# Nanobody swaps against RPA-interacting protein

The target was RPA-interacting protein isoform X1 from Phocidae, possibly just one domain of it: MAEAPGSGRRSLYRAVGSPPWKEAFRQACLERMRNSRDRLLNRYRRAGGNMPRRSQNTLLVQEVMEEEWSALQCVDSCPEVLTQLEELLDVTVLEENQQEMADQEWCILREYEKSLQFDEKCLSVMLAEWEANALICPVCTKSNVSVSGGVVACPCGLYLPSHSPELTEQKLRACLEHSVSEHSARCPHTPAFSVAAGPGEAPRLLMSCAACDTWAVIL

The starting nanobody, numbered sequentially rather than by an antibody scheme: QVQLQESGGGLVQAGGSLRLSCAASGSILRFLGMGWYRQAPGKEREQVAGISSRGNTDYADSVKGRFTISRDNDTVYLQMNSLKPEDTAVYYCAALLGSYDEDGALLLYWGQGTQVTVSS

Here is the predicted structure of the unmutated complex.
């Protein structure tokens, strides 16, 4: 004779003094919630992932309580025991249990959100450090340039070979800042940067200003 | 097709003068800008002077007051006075045509260069 999965729960509810089944039911609900963590988090994500703390909505509390209540009312249970439980189980007990489970649900969601915020914060710090040191492409103004082995490149298609392997991003930044600063001393308008090349010639970086009509090859 | 012919380089004593010229040919369009650049051994090519089609000029700080750029149609000149040994370099003529190539680059042409040597 194999014992059914629910027989241990009936023993738990019977053997405890008054109101012993109240605590047993509470613990069973809390344990079912703990075992449903993945189910809770999946539902949270599908619901949009930003439930306010003051919301009275819950994700799984009602379902968990209904599942556990159904386990008490299993047809294998003695009808006399079910009648006694229903008479002893009042609205106050259900409301207190529901509130405690809502608090547990909120704690699980808060811990999950803390984990997300930590990951986002770490990524944000790394991106901020990278962006602070990055040089914006002077031609496209949308992407960052890279300088490797004296070659200046950008995802926009910019490719400027250099004769000097000593050229670094910092030296390029200084060169660009110097060129703009010299222009500013003579003209209030902002210069533009372009790629210029001739047949069979390596491309060069050109700075020009349409307002004062000046131009110069700076790389 | 476009060709830049430089002339006027040579050897001169410090404090002397030279006049460089560069004639550009081979384009139906007028050149948007013309200028002079120089490159000393082991150094990067650097601007000396530039001039636009409307005559606006620009000079490197190291040559202001000593050099004068001028332009007559598609011929550009550089009058170099009070020459110093530091001015020793190969001087290149540059011409900017206001057209783009197939790769989206502005067309920029260079001469072959003319040597200027200033002896102390």

All complexes here were modeled, so both structures and binding outcomes are predictions rather than measurements.

## CDR2 and the surroundings of target W215

The first mutant combined T to N at position 57 with A to E at position 94. Per the model, binding moved downward relative to the template, meaning the best design so far, here the starting nanobody. T57 in CDR2 had no stable target contact, while A94 at the base of CDR3 grazed target W215. The mutant could not be placed reliably. A carboxylate may have been unwelcome in a sheltered spot near that ring, but the swaps were not separated.

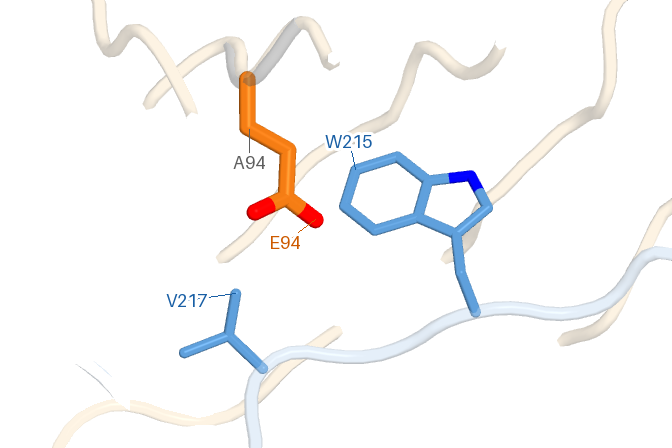
A to E at position 94, overlaid on the template's pose, with the old side chain gray, the new one orange and target W215 and V217 blue. Throughout, dashed lines are the polar contacts of just the one model drawn; the description keeps to bonds found in a majority of the models.

For N to D at position 56, the model's output was impaired binding. In the template, this CDR2 asparagine hydrogen-bonded to the backbone of target C212 and rested against target D213. The mutant had no trustworthy pose. Aspartate keeps the shape but loses the amide donor, and it would presumably have been repelled by D213.

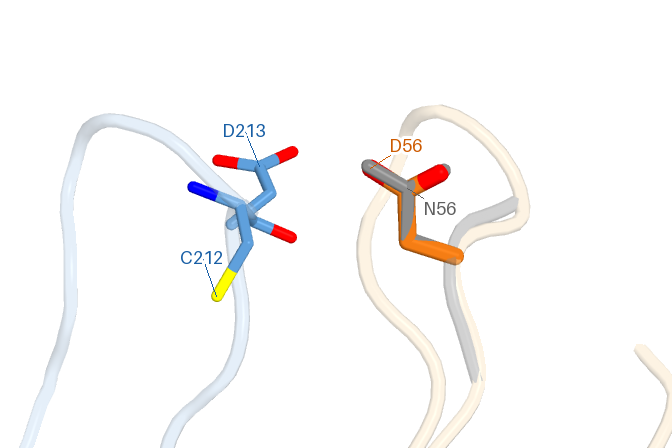
N to D at position 56, overlaid beside target C212 and D213.

Relative to the template, M to G at position 34 was predicted to bind worse. This CDR1 methionine only brushed target W215, so lost contact hardly explained the result, and the mutant's placement was uncertain. Glycine may have loosened the backbone or left a gap in the binding face.

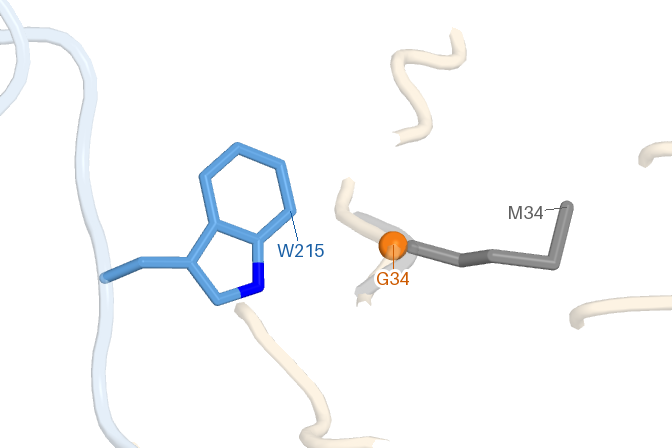
M to G at position 34, overlaid near target W215.

Swapped into the template together, N to M at position 56 and L to V at position 96 impaired predicted binding. No dependable complex emerged. Methionine would be a poor stand-in for the hydrogen bond from N56 to target C212, and valine might fall short of target L206 and W215, which L96 reached from CDR3. Either swap could have been responsible.

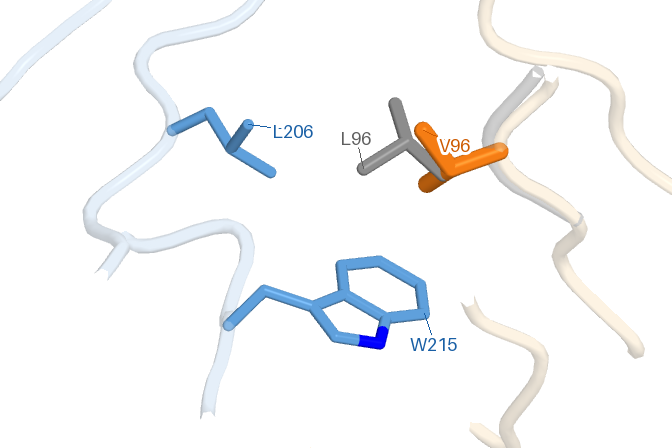
L to V at position 96, overlaid against target L206 and W215.

## CDR3 and CDR2 along the target's strands

After L to N at position 108, modeled binding fell below the template's. L108 in CDR3 lay against target A196 and W215, while its backbone hydrogen-bonded to the backbone of target A197 and G198. The mutant found no convincing pose. Asparagine could in principle make the same backbone bonds, so the likelier problem was a polar amide in a hydrophobic patch.

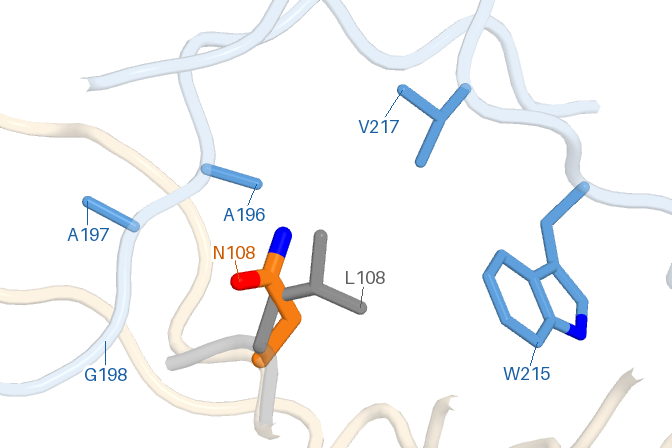
L to N at position 108, overlaid among target A196, A197, G198, W215 and V217.

The prediction for R to N at position 54 plus Y to R at position 109 was weaker binding. R54 in CDR2 had formed a salt bridge with target D213, and Y109 in CDR3 had leaned on target P199. The mutant, which could not be positioned with confidence, gave up both a complementary charge and a ring suited to proline. Their separate costs remained unknown.

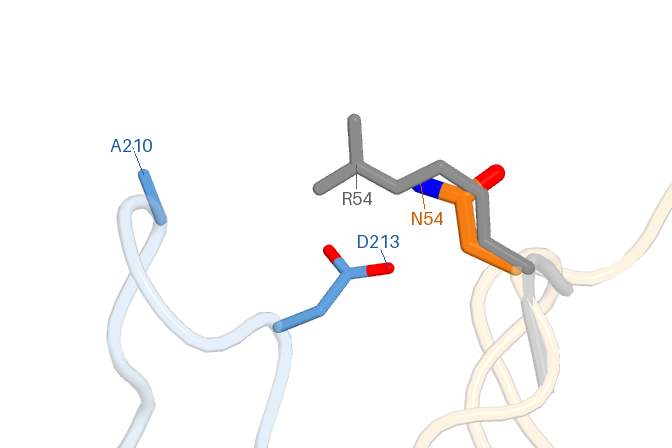
R to N at position 54, overlaid near target A210 and D213.

Compared with the template, a mutant with M to P at position 34, I to Y at position 51 and L to F at position 107 was expected to bind worse. The old contacts were all marginal: M34 and CDR2's I51 with target W215, and CDR3's L107 with target A197. With no reliable new pose, contacts explained little. Proline or the bulky tyrosine may have disturbed the nanobody's own fold.

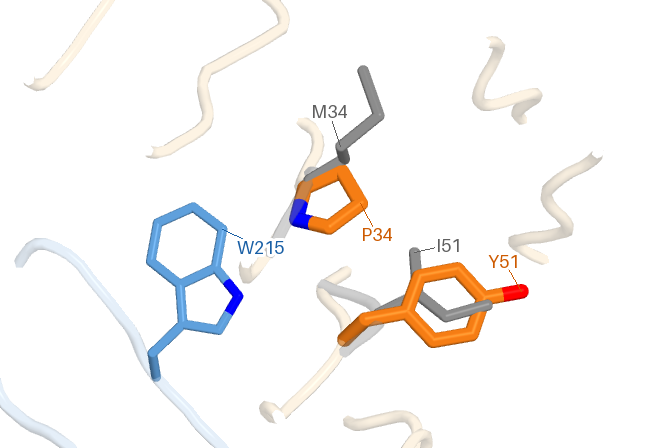
I to Y at position 51 and M to P at position 34, overlaid near target W215.

Introduced together, S to G at position 53, D to Y at position 58 and S to D at position 99 boosted predicted binding. In CDR2, D58 had made a salt bridge with target R186 and touched target T214. Y58 gave up the bridge, kept T214 and hydrogen-bonded to both the backbone and side chain of target W215.

G53 came into light contact with target D213, where serine had made no steady contact, and neighboring binder R54 gained a backbone hydrogen bond to D213. Position 99 in CDR3 had no lasting contact before or after. Tyrosine's longer reach was a plausible contributor, although no mutant isolated this swap. All three were carried into the new template.

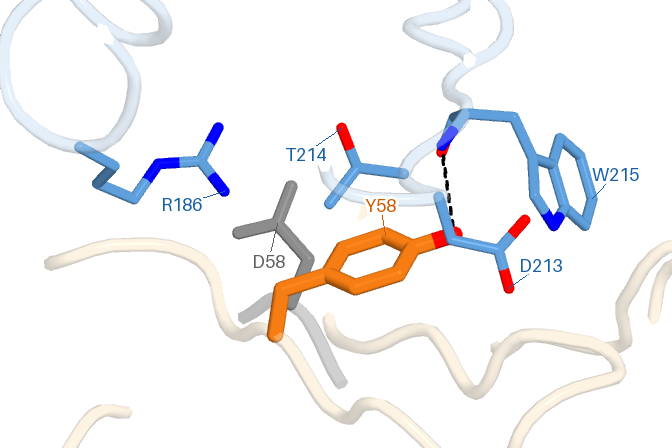
D to Y at position 58, with target R186, D213, T214 and W215.

With F to Y at position 31 and L to F at position 106, computed binding moved upward from that template. Position 31 in CDR1 had no persistent contact either way. L106 in CDR3 had touched target A196 and made backbone hydrogen bonds with target V195 and A197. F106 instead spread across target S194, A196 and L206, a surface that seemed to suit a broad ring.

The rest of CDR3 shifted its contacts too. Binder Y100 gained packing with target A210 and a hydrogen bond to D213, while binder A105 left target V195 and A196, and binder L108 lost its backbone bond to A197. Both swaps joined the template.

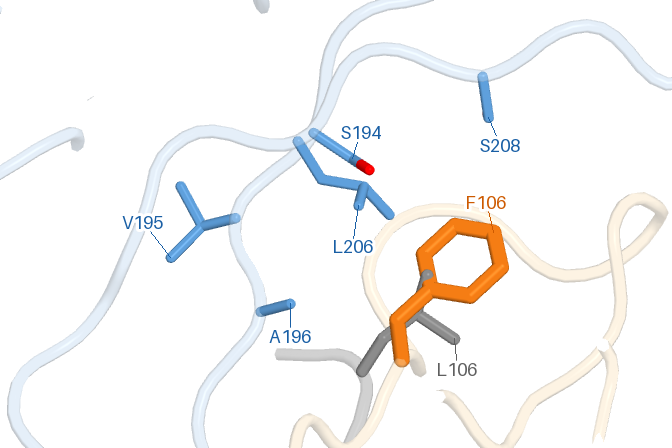
L to F at position 106, with target S194, V195, A196, L206 and S208.

For Y to R at position 58, the model returned greatly impaired binding. Y58 showed no steady contact in this particular template's model, despite its earlier hydrogen bonds, and the mutant had no credible pose. The contacts therefore did not explain the size of the drop. Repulsion from nearby target R186 was one possibility.

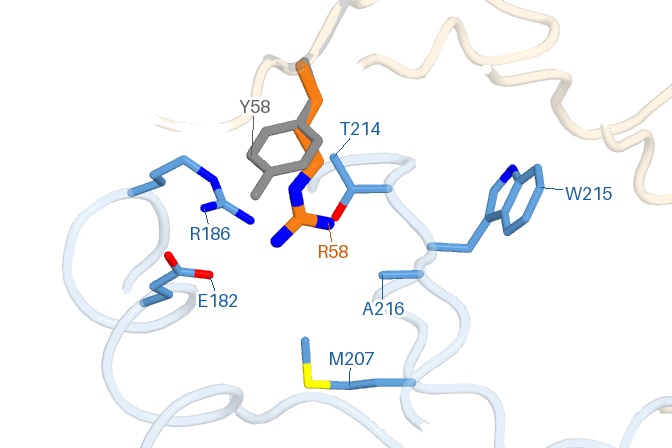
Y to R at position 58, overlaid near target E182, R186, T214 and W215.

Relative to the template, L to I at position 107 was predicted to bind about the same. Leucine skimmed target A197, and isoleucine skimmed G198 and P199 as well. Exchanging similar hydrophobic side chains apparently mattered little at so lightly engaged a position, and the template kept L107.

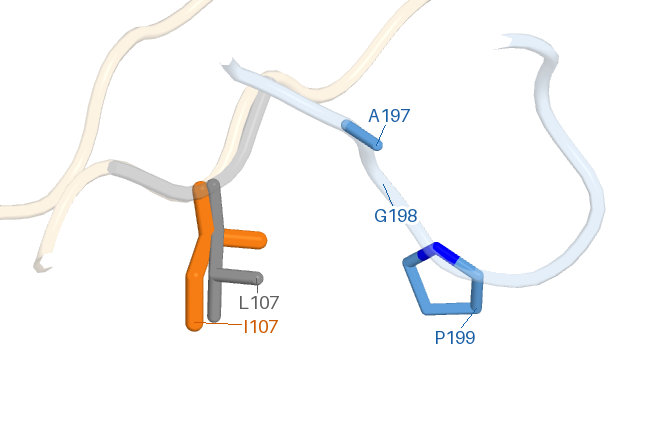
L to I at position 107, with target A197, G198 and P199.

## CDR1 beside target W215

Placed in the template, G to A at position 33 and Y to L at position 109 sharply impaired modeled binding. G33 had been in faint contact with target W215, and Y109 had rested on target P199. No reliable complex was found. Crowding at position 33, loss of the aromatic ring or both could have done the damage.

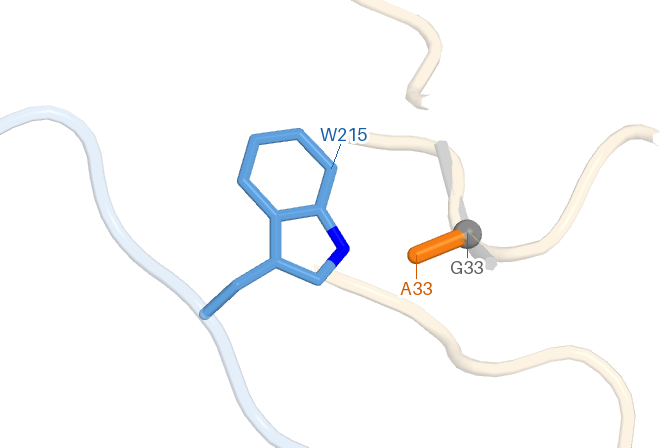
G to A at position 33 from the double mutant, overlaid near target W215.

Per the model, binding after G to W at position 33 dropped far below the template's. Where glycine had just reached target W215, the largest side chain yielded no settled pose. There may have been no room for it, or the loop may have needed glycine's backbone freedom.

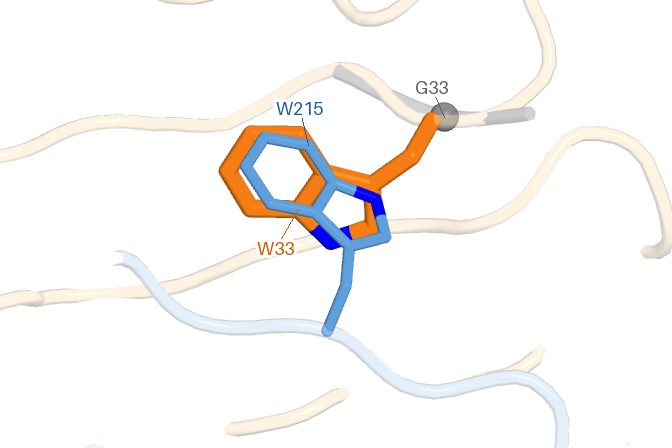
G to W at position 33, overlaid near target W215.

The model's output for M to D at position 34 was improved binding. Aspartate, like methionine, only grazed target W215, and the gains appeared elsewhere. The backbone of binder L32 formed a hydrogen bond to W215, and binder L108 recovered its backbone bond with target A197.

The effect thus looked indirect, perhaps a better-seated CDR1. Since glycine here had fared worse in the starting design, merely removing bulk was an unlikely explanation. D34 was carried forward.

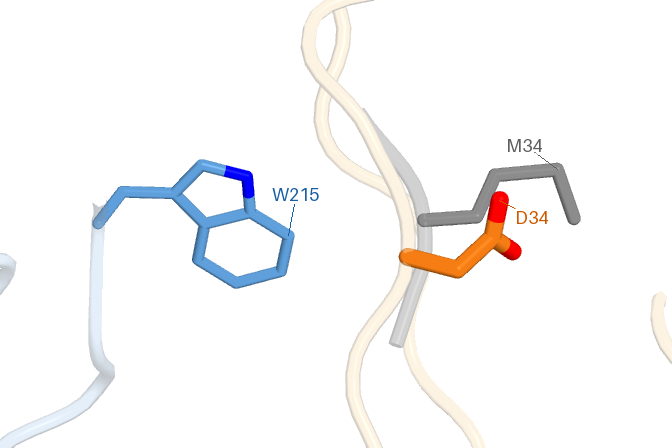
M to D at position 34, with target W215.

## CDR3 against the hydrophobic face

Against the updated template, L to Q at position 96, Y to F at position 100 and L to F at position 108 were together expected to bind far worse. L96 had contacted target L206 and W215, and L108 had nestled among target A196, R204, W215 and V217. Y100 had lain along target S208, A210 and D213, hydrogen-bonding to the last.

The mutant's placement was unresolved, and each swap had a plausible cost. Glutamine brought polarity to a greasy contact, F100 lacked the tyrosine hydroxyl, and F108 added a rigid ring where leucine already fitted. None could be singled out.

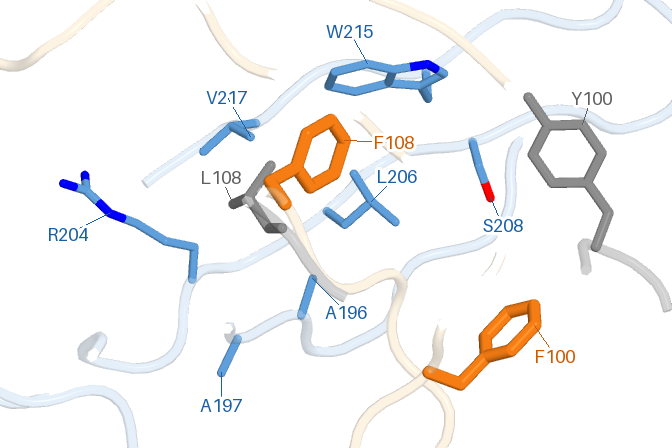
L to F at position 108 and Y to F at position 100, overlaid among target A196, R204, L206, S208, W215 and V217.

Swapped into the template alone, G to A at position 33 severely impaired predicted binding. Glycine's glancing contact with target W215 again gave way to an uncertain pose. An added methyl group was thus enough without any change at position 109, which, like the tryptophan result, suggested tight space or a backbone shape that favored glycine.

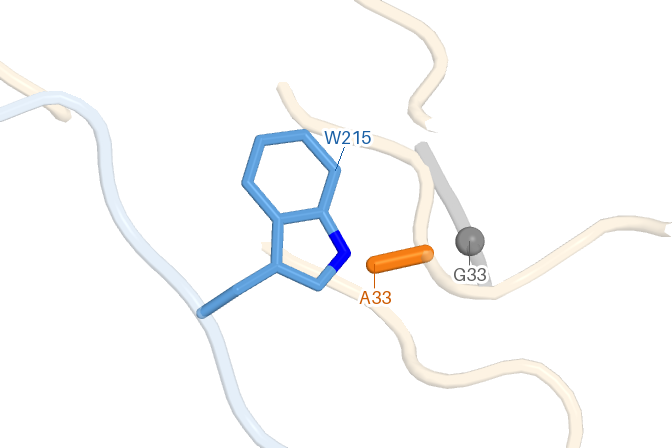
G to A at position 33 as a single swap, overlaid near target W215.

After F back to L at position 106, computed binding moved steeply downward. In this template F106 covered target S194, A196 and L206 and also made a backbone hydrogen bond with A197. The revertant could not be placed securely. This isolated the ring's value in the current background, probably as coverage that leucine could not supply.

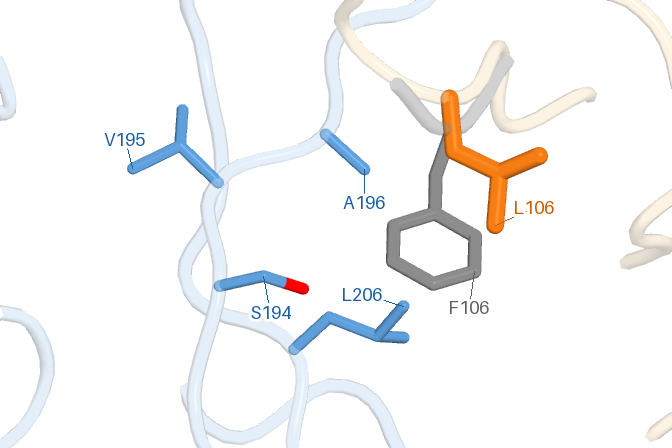
F to L at position 106, overlaid against target S194, V195, A196 and L206.

For A to P at position 94, the prediction was much weaker binding. Proline made fuller contact with target W215 than alanine had, but CDR2 lost ground. Binder R54 no longer lay against target D213, and binder Y58 lost both its contact with target T214 and its hydrogen bond to the W215 backbone. The local gain may have tilted the nanobody away from more valuable contacts.

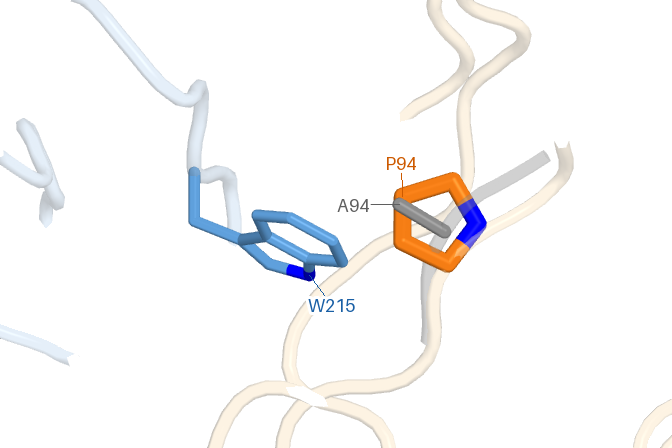
A to P at position 94, with target W215.

## The interface as a whole

The best design carried Y31, D34, G53, Y58, D99 and F106. It was predicted to bind far better than the start, with moderate confidence in the modeled interface.

Its sequence: QVQLQESGGGLVQAGGSLRLSCAASGSILRYLGDGWYRQAPGKEREQVAGISGRGNTYYADSVKGRFTISRDNDTVYLQMNSLKPEDTAVYYCAALLGDYDEDGAFLLYWGQGTQVTVSS

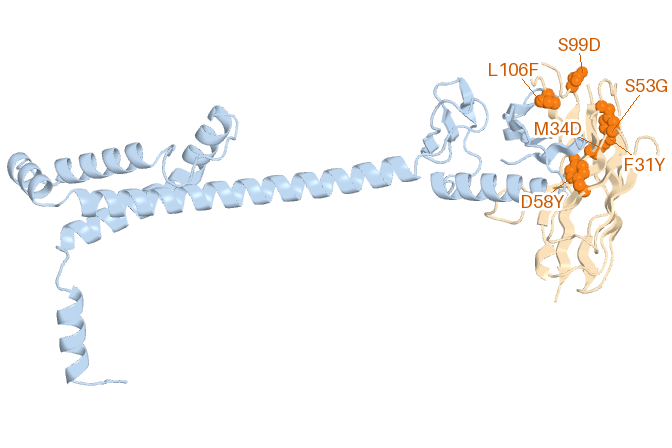
The whole final complex, with the target pale blue, the binder pale orange and side chains that differ from the start as orange spheres.

The predictions favored hydrophobic coverage of target A196, L206, W215 and V217, supplied by leucines at binder positions 96 and 108 and a phenylalanine at 106, with framework Y37 and W110 alongside. CDR3 also paired its backbone with target A197 and G198 and set Y109 against P199. Around target D213, they favored hydrogen-bonding or positive side chains, as in binder S52, N56, R54 and Y100, although only N56 was tested alone. Tyrosine suited binder position 58, next to target R186, T214 and W215, and CDR1 did best with glycine at 33 and aspartate at 34.

The predictions argued against adding a side chain at binder position 33, and against glycine at 34, aspartate at 56, arginine at 58, proline at 94, leucine at 106 or a polar amide at 108. They also favored caution at lightly touching positions: 107 tolerated a conservative swap, but 33, 34 and 94, all beside target W215, mattered much more than their faint contacts suggested.